Target, a bacterial HicB-like antitoxin domain-containing protein: MVDTAAARSALECGSEAAAAAALANGMRYVVIIEKGASSFGAYVPDLPGCAAVGETREEALRLIRKAVDLHVSSMREHGDPLPEPTSSTEYVQV

Starting binder, a nanobody of 114 residues: QVQLVESGGGLVQVGGSLRLSCVVSGSISSILLMGWYRQAPGKRREMVADILNNGKTYYAGSVKGRFTISRDNAKKTSYLQMNNVKPEDTGVYYCRLTASDDYWGQGTQVTVSS

Backbone model:
């Protein structure tokens, strides 16, 4: 069930960074996924040290979501202030 | 298969020290959290200490200042240094970790004697 024109257009326009956003208590943190030689690293610029590594992009994304949940819930449970999400992403044509 | 092996439990006198270790074996994804829980006879299992993959630590109020959790990521090991132990620290201590799944050790007995 693929409208070829719509599907191709969606893949070409929407196939990038936006899918990596993590949600926590109505807040959104930017997630950066870095492709390595044999693995994928993920980290959250606004949560220092919140990182995960996966063998695939999908695994890294799942693990970083879990990492964010653990870091945020631990901060809330113990009264630590939750950092404001101040990072955003932009693409620049070169 | 993933296994958690605790060691270092035993008998310790009030005011003494004991160091628990938990070694993770098997193939495992990124370890996001390692921790220690304990259960005394007739009581509910309670959190003792957690250490996140960024090194941040959290402690139960009853052990804060006396116990220290640490982790060695290269050895996939967590440690619980128990100082100035009290009778209420008696119980079975369980290693916990969170990765793609959650895992528990079988527990190691700590008995504080006067």
């Amino acid at each position: 069930m693929v409208d070829t024109a719509a599907a191709r257009s969606a893949l070409e326009c929407g196939s990038e960074a936006a899918a990596a956003a993590a949600l926590a208590n109505g807040m959104r943190y930017v997630v950066i996924i870095e492709k390595g030689a044999s693995s994928f690293g993920a980290y959250v610029p606004d949560l220092p040290g919140c990182a995960a590594v996966g063998e695939t992009r999908e695994e890294a994304l799942r693990l970083i979501r879990k990492a964010v949940d653990l870091h945020v819930s631990s901060m809330r449970e113990h009264g630590d202030p939750l950092p404001e999400p101040t990072s955003s992403t932009e693409y620049v044509q070169v | 298969q993933v296994q958690l092996v605790e060691s270092g439990g035993g008998l310790v006198q009030v005011g003494g020290s004991l160091r628990l270790s938990c070694v993770v074996s098997g193939s495992i994804s990124s370890i996001l959290l390692m921790g220690w829980y304990r259960q005394a006879p007739g009581k509910r299992r309670e959190m003792v200490a957690d250490i996140l993959n960024n090194g941040k630590t959290y402690y139960a109020g009853s052990v804060k200042g006396r116990f220290t959790i640490s982790r060695d990521n290269a050895k996939k090991t967590s440690y619980l240094q128990m100082n100035n132990v009290k009778p209420e620290d008696t119980g079975v201590y369980y290693c916990r970790l969170t990765a793609s799944d959650d895992y528990w050790g079988q527990g190691t007995q700590v008995t504080v004697s006067s």

The site is mostly helical, running from target E59 to H78, with the strand residues A51, A52 and V53 and the loop residues G49 and D80 alongside. The nanobody meets it with CDR1 (positions 30 to 33), CDR2 (52 to 58) and CDR3 (around 100). Numbering is sequential along each chain and follows no antibody scheme.

Every structure and outcome here is a computer prediction, with no lab measurement behind it. Each mutant is compared with the parent sequence, the best design so far, which changes only where noted. Replacements are always in the binder.

Q: In CDR2, Y58 rests against target S74 and H78 and hydrogen-bonds to D80. In CDR3, the backbone of S100 bonds to target K66. How does Y58->L + S100->E rate for predicted binding?

A: Very harmful, most likely. The model cannot place this mutant reliably. Leucine has neither tyrosine's ring nor its hydroxyl, which may be the trouble, though the glutamate could contribute.

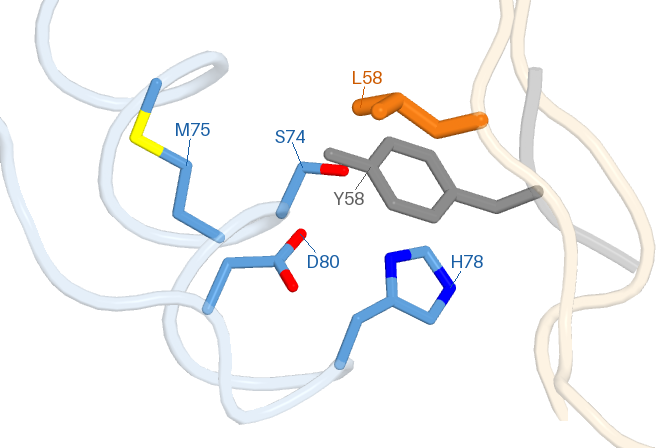
Y58->L beside target S74, M75, H78 and D80, with the old side chain gray, the new one orange and target residues blue. The close-ups each come from a single predicted structure, whose polar contacts are dashed; only those that persist from model to model count as bonds in the text.

Q: N53 hydrogen-bonds to target H71 and the backbone of A51, while T98 touches target K66. Is predicted binding preserved, improved or reduced following N53->T + T98->I?

A: Preserved, so the parent sequence stays. T53 keeps the H71 bond and swaps A51 for the backbone of G49. I98 adds target L70, and binder D102 gains a salt bridge with K66. These new contacts bring no clear net benefit.

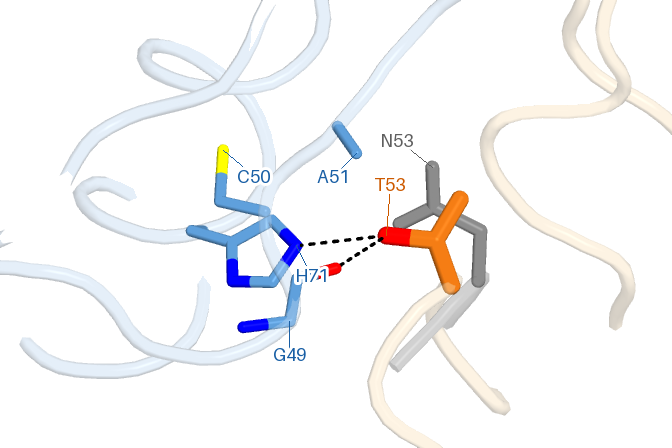
N53->T with target G49, C50, A51 and H71.

Q: L52 leans on target H71, and S100 has its backbone bond to K66. True or false: L52->F + S100->D changes predicted binding very little.

A: False; it improves, and this mutant becomes the parent sequence. F52 spreads across target L70, H71 and S74. D100 keeps the backbone bond, touches L63 and forms a salt bridge with R62, although it sits near the like charge of E59. Binder N53 and N54 let go of H71, and N54 bonds to the backbone of target P48. Broader coverage of the helix and the new charge pair are both plausible reasons.

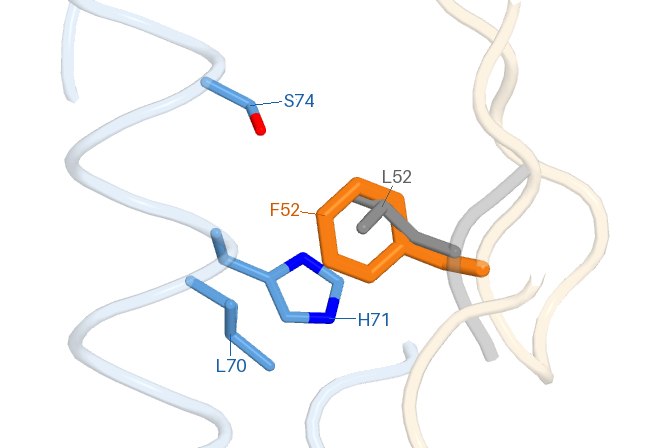
L52->F against target L70, H71 and S74.

Q: Y58 contacts target S74, H78 and D80, and D100 pairs with target R62. How does Y58->T + D100->M rate for predicted binding?

A: Very harmful, most likely, with no dependable model of the complex. Threonine is probably too short to put its hydroxyl where tyrosine does, and methionine cannot form a salt bridge.

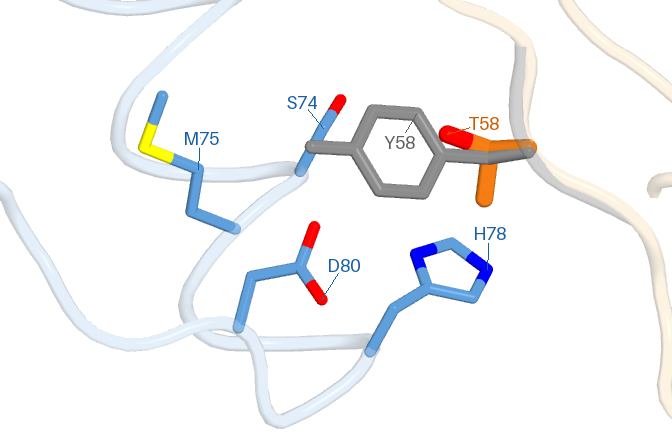
Y58->T laid onto the parent's pose, near target S74, M75, H78 and D80.

Q: K56 forms a salt bridge with target D80, and the backbone of A99 bonds to target K66. Is predicted binding preserved, improved or reduced following K56->S + A99->D?

A: Greatly reduced, and the binder's position becomes uncertain. Serine gives up the charge that complements D80. Aspartate also makes positions 99 to 102 of the binder all acidic, which could unsettle CDR3.

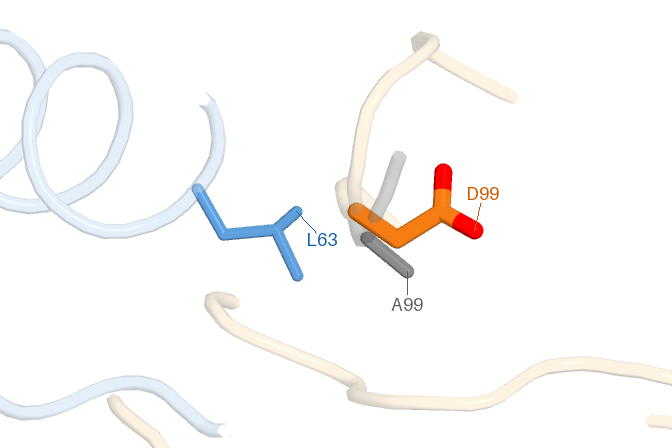
A99->D near target L63.

Q: F52 covers target L70, H71 and S74, and Y58 bonds to target D80. True or false: F52->I + Y58->E changes predicted binding very little.

A: False; it deteriorates sharply, and no convincing arrangement emerges. Both aromatic rings leave the helix at once, and the glutamate would probably face an unfriendly like charge in D80.

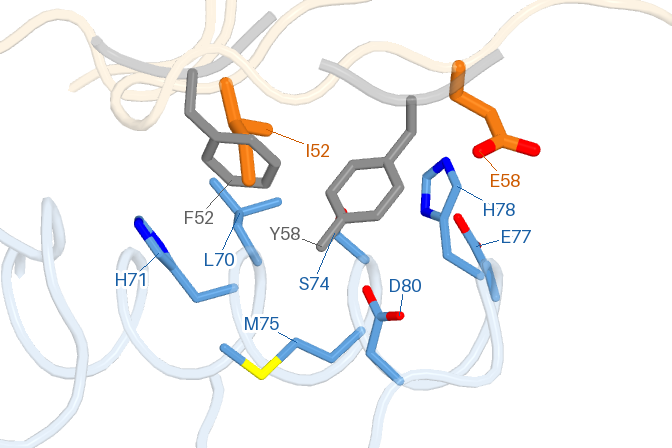
Y58->E and F52->I with target residues including L70, H71, S74, H78 and D80.

Q: F52 lies on target L70, H71 and S74, while D102 only grazes target K66. How does F52->D + D102->N rate for predicted binding?

A: Very harmful, most likely. The model finds no placement it trusts. Burying a carboxylate beside L70 should be costly, and neutralizing position 102 may also weaken the attraction to K66.

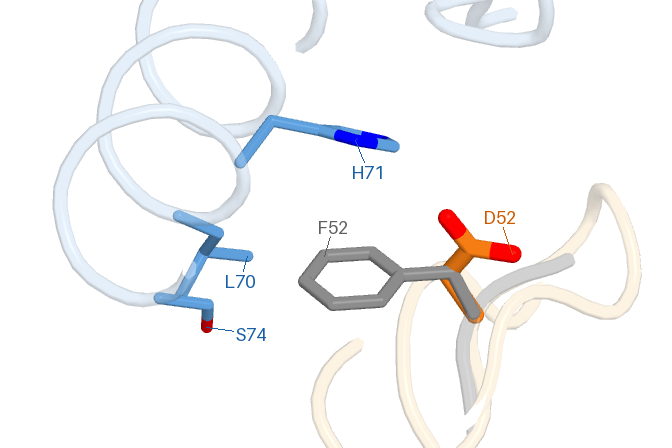
F52->D laid onto the parent's pose, by target L70, H71 and S74.

Q: In CDR1, L32 nestles among target K66, A67 and L70, and F52 meets the same helix at L70, H71 and S74. Is predicted binding preserved, improved or reduced following L32->R + F52->H?

A: Greatly reduced, with the docking left unresolved. Arginine brings a positive charge to a greasy spot beside K66, and histidine is more polar than phenylalanine. Either could spoil the hydrophobic contact.

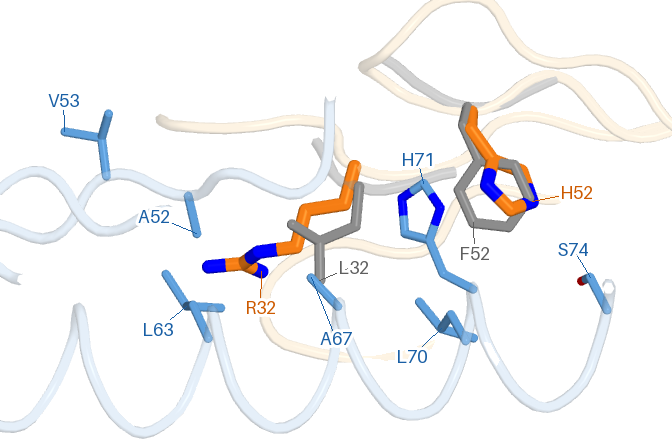
L32->R and F52->H laid onto the parent's pose, with target residues including A67, L70, H71 and S74.

Q: F52 sits against target L70, H71 and S74, and D101 brushes target K66. True or false: F52->W + D101->S changes predicted binding very little.

A: False; it deteriorates steeply, leaving no credible bound structure. Tryptophan may be too large for this space, though the lost charge near K66 is another candidate.

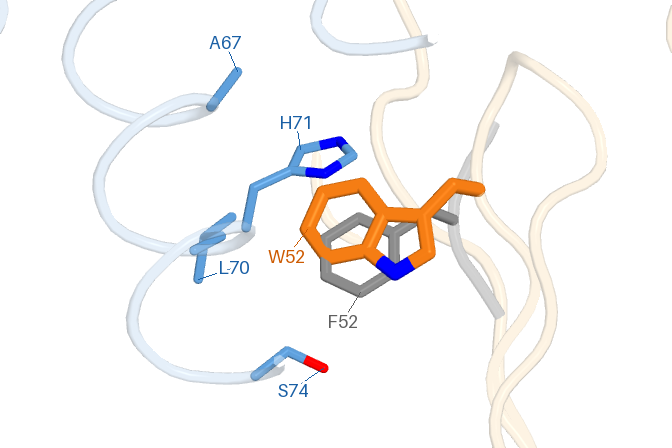
F52->W beside target A67, L70, H71 and S74.

Q: L32 touches target K66, A67 and L70. Y58 touches target S74 and H78 and bonds to D80. How does L32->I + Y58->F rate for predicted binding?

A: Very harmful, most likely, although this time the complex can be read. I32 picks up L63 but loses L70. F58 lies against S74, M75 and H78, but without a hydroxyl it cannot bond to D80. Even conservative replacements appear to matter here, and either loss could explain the drop.

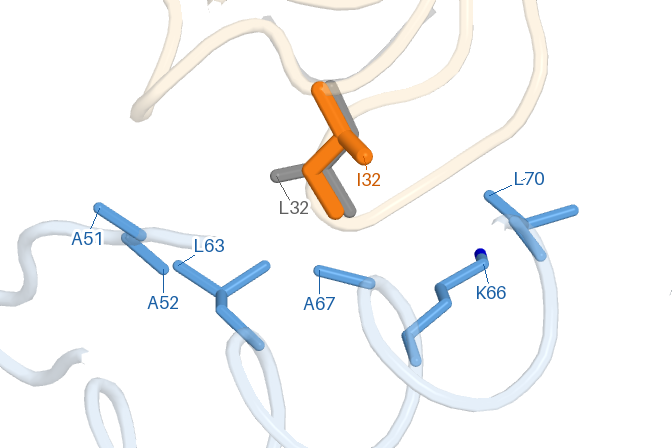
L32->I among target A51, A52, L63, K66, A67 and L70.

Q: F52 covers target L70, H71 and S74, while binder Y59 hardly reaches target H78. Is predicted binding preserved, improved or reduced following F52->M + Y59->N?

A: Greatly reduced, and the model cannot settle on a binding mode. Flexible methionine may be a poor substitute for a flat ring. Y59 could also support the nanobody's own structure, which its target contacts would not reveal.

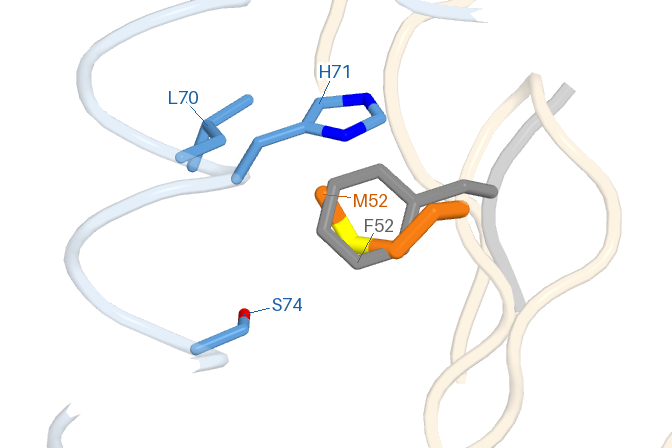
F52->M facing target L70, H71 and S74.

Q: Y58 meets target S74 and H78 and hydrogen-bonds to D80, and D101 skims target K66. True or false: Y58->F + D101->T changes predicted binding very little.

A: False; it deteriorates badly, with no reliable placement. Y58->F has now fared poorly with two different partners, which points toward the hydroxyl, although it is never tested alone.

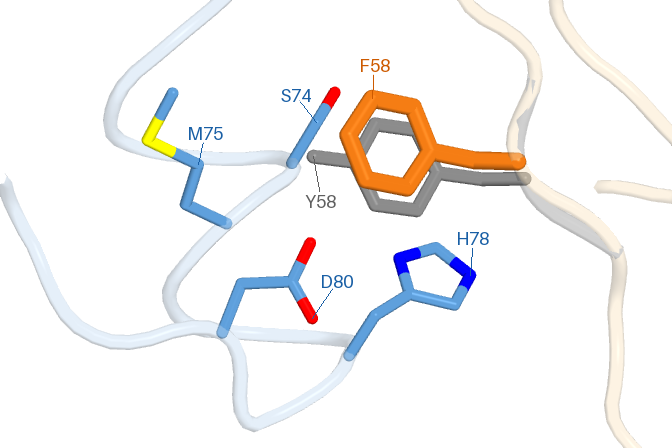
Y58->F with target S74, M75, H78 and D80.

Q: In the current parent sequence, N53 bonds to the backbone of target A51, and T98 touches target L70. How does N53->S + T98->I rate for predicted binding?

A: Beneficial, most likely, and both replacements are carried forward. S53 makes only a glancing contact with target G49, while I98 lies against both K66 and L70. Extra hydrophobic contact may outweigh the lost bond. But T98->I was neutral alongside N53->T in the starting design, so the serine or the changed background may matter too.

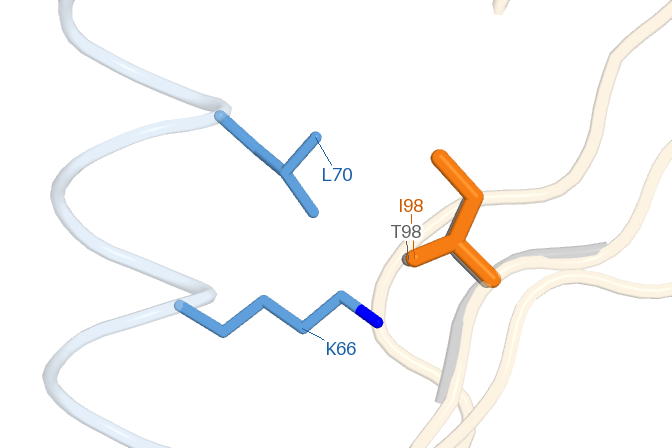
T98->I by target K66 and L70, with the old binder laid onto the new pose.

Q: S30 touches target V53 and bonds to its backbone. D100 contacts target R62, L63 and K66, close to E59. Is predicted binding preserved, improved or reduced following S30->G + D100->S?

A: Reduced, though less drastically than in the earlier setbacks. G30 scarcely reaches V53, and S100 keeps only the backbone bond to K66. Relief from E59 apparently does not repay the losses at the strand and at R62.

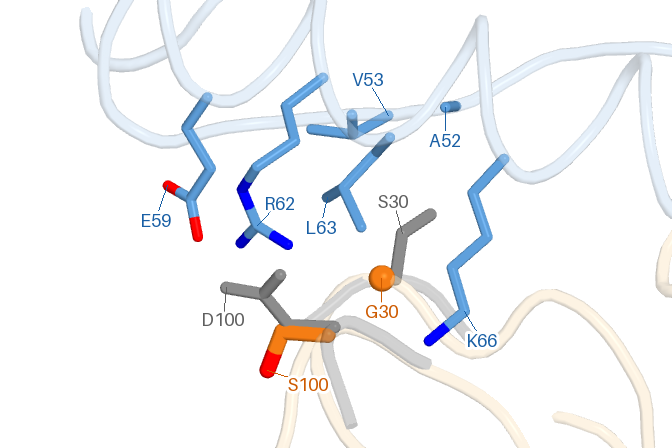
D100->S and S30->G with target A52, V53, E59, R62, L63 and K66.

Q: S30 bonds to the target strand at V53, and N54 rests on target G49. True or false: S30->F + N54->A changes predicted binding very little.

A: False; it improves greatly, giving a new parent sequence. F30 gives up the hydrogen bond and lies against target A52 and V53, while A54 keeps the G49 contact. Covering the strand's nonpolar side chains with a ring is an appealing explanation, but trimming a polar group at position 54 may help as well.

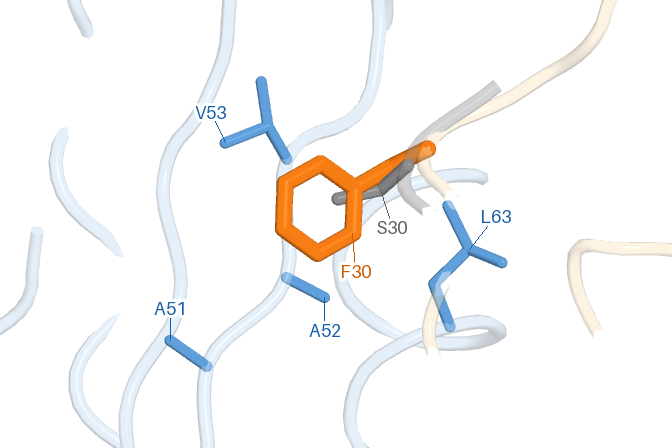
S30->F against target A51, A52, V53 and L63.

Q: F30 now covers target A52 and V53, and F52 covers target L70, H71 and S74. How does F30->Q + F52->I rate for predicted binding?

A: Very harmful, most likely, and the model loses track of where the binder belongs. Polar glutamine seems a poor match for the nonpolar strand, and branched isoleucine probably cannot span the helix as the ring does.

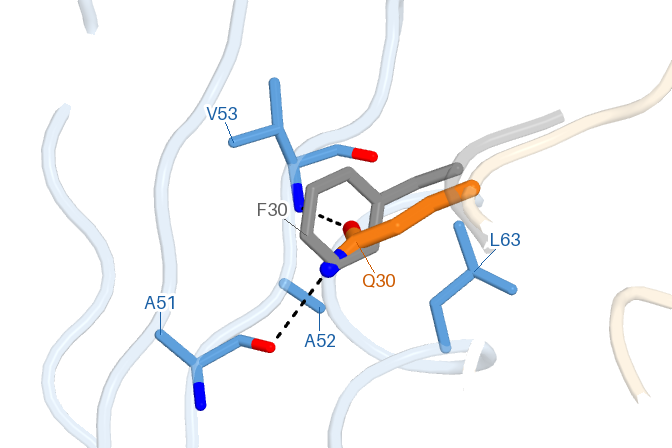
F30->Q near target A51, A52, V53 and L63.

Q: With F30 on target A52 and V53 and F52 on target L70, H71 and S74, is predicted binding preserved, improved or reduced when F30->S + F52->L restores the starting residues?

A: Greatly reduced, though the binder still docks. S30 touches A52 and V53 and regains its bond to the V53 backbone, and binder S53 bonds to the backbone of target G49. L52, however, reaches only H71. The added hydrogen bonds do not seem to compensate, so at least one of the rings appears to matter a great deal.

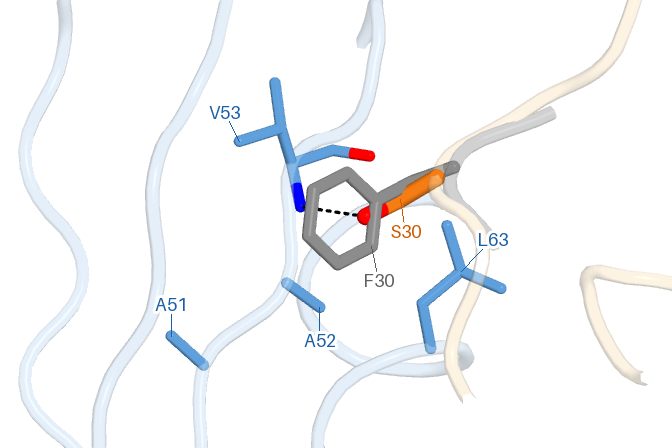
F30->S with target A51, A52, V53 and L63.

Q: L32 fits among target L63, K66, A67 and L70. Y58 lies along target S74, M75 and H78 and bonds to D80. True or false: L32->Q + Y58->L changes predicted binding very little.

A: False; it deteriorates severely, and the modelled complex is unreliable. An amide in the largely nonpolar niche and the missing bond to D80 are both likely liabilities.

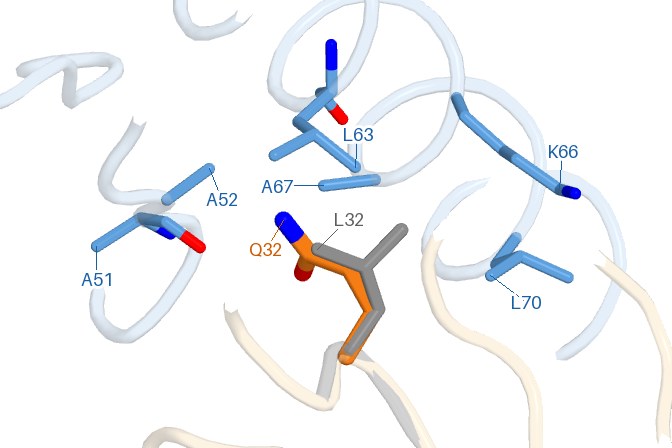
L32->Q laid onto the parent's pose, among target residues including L63, K66, A67 and L70.

Q: L32 contacts target L63, K66, A67 and L70, while S53 just brushes target G49 and A51. How does L32->F + S53->N rate for predicted binding?

A: Very harmful, most likely, with no trustworthy placement. Earlier designs dock with N53, so suspicion falls mainly on F32, whose ring may crowd the space that leucine fills.

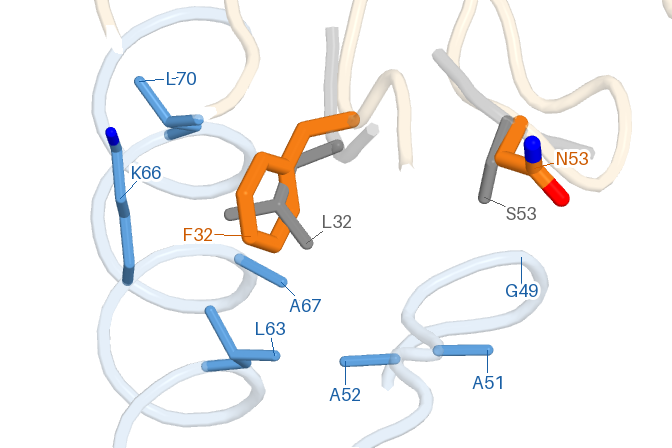
L32->F and S53->N with target residues including G49, A51, L63, A67 and L70.

The best design overall carries S30->F + L52->F + N53->S + N54->A + T98->I + S100->D. It is predicted to bind far better than the starting nanobody, with a confidently modelled interface.

Final sequence: QVQLVESGGGLVQVGGSLRLSCVVSGSISFILLMGWYRQAPGKRREMVADIFSAGKTYYAGSVKGRFTISRDNAKKTSYLQMNNVKPEDTGVYYCRLIADDDYWGQGTQVTVSS

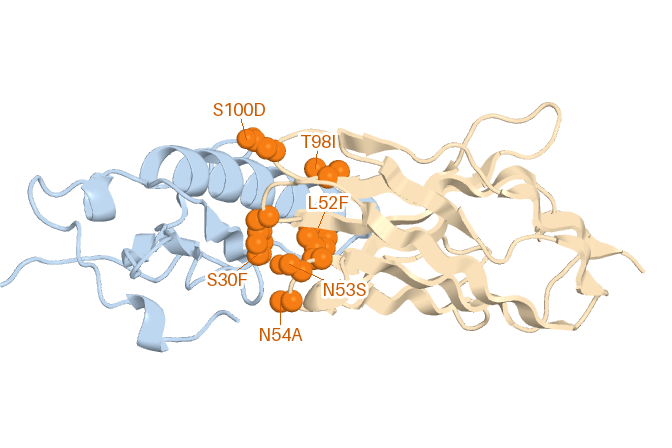
The final complex, with the target pale blue, the binder pale orange and side chains that differ from the start as orange spheres.

What does this target want? Since replacements always come in pairs, each preference is an inference. The predictions favor a hydrophobic center around target L70, built from binder L32, L33, F52 and I98, with F30 covering target A52 and V53. Shape seems to count as much as greasiness. Every mutant that replaces L32 or F52 does far worse, whether the newcomer is polar, bulkier or similar in size. At positions 53 and 54, small side chains appear to be enough.

Around that center, the predictions favor matched polar partners. At one end, binder Y58 lays its ring along target S74, M75 and H78 and joins K56 in holding target D80. At the other, acidic D100 and D102 pair with target R62 and K66, while the CDR3 backbone also bonds to K66. The changes they disfavor are removing the Y58 hydroxyl, stripping those charges, and putting charged or oversized side chains into the hydrophobic center.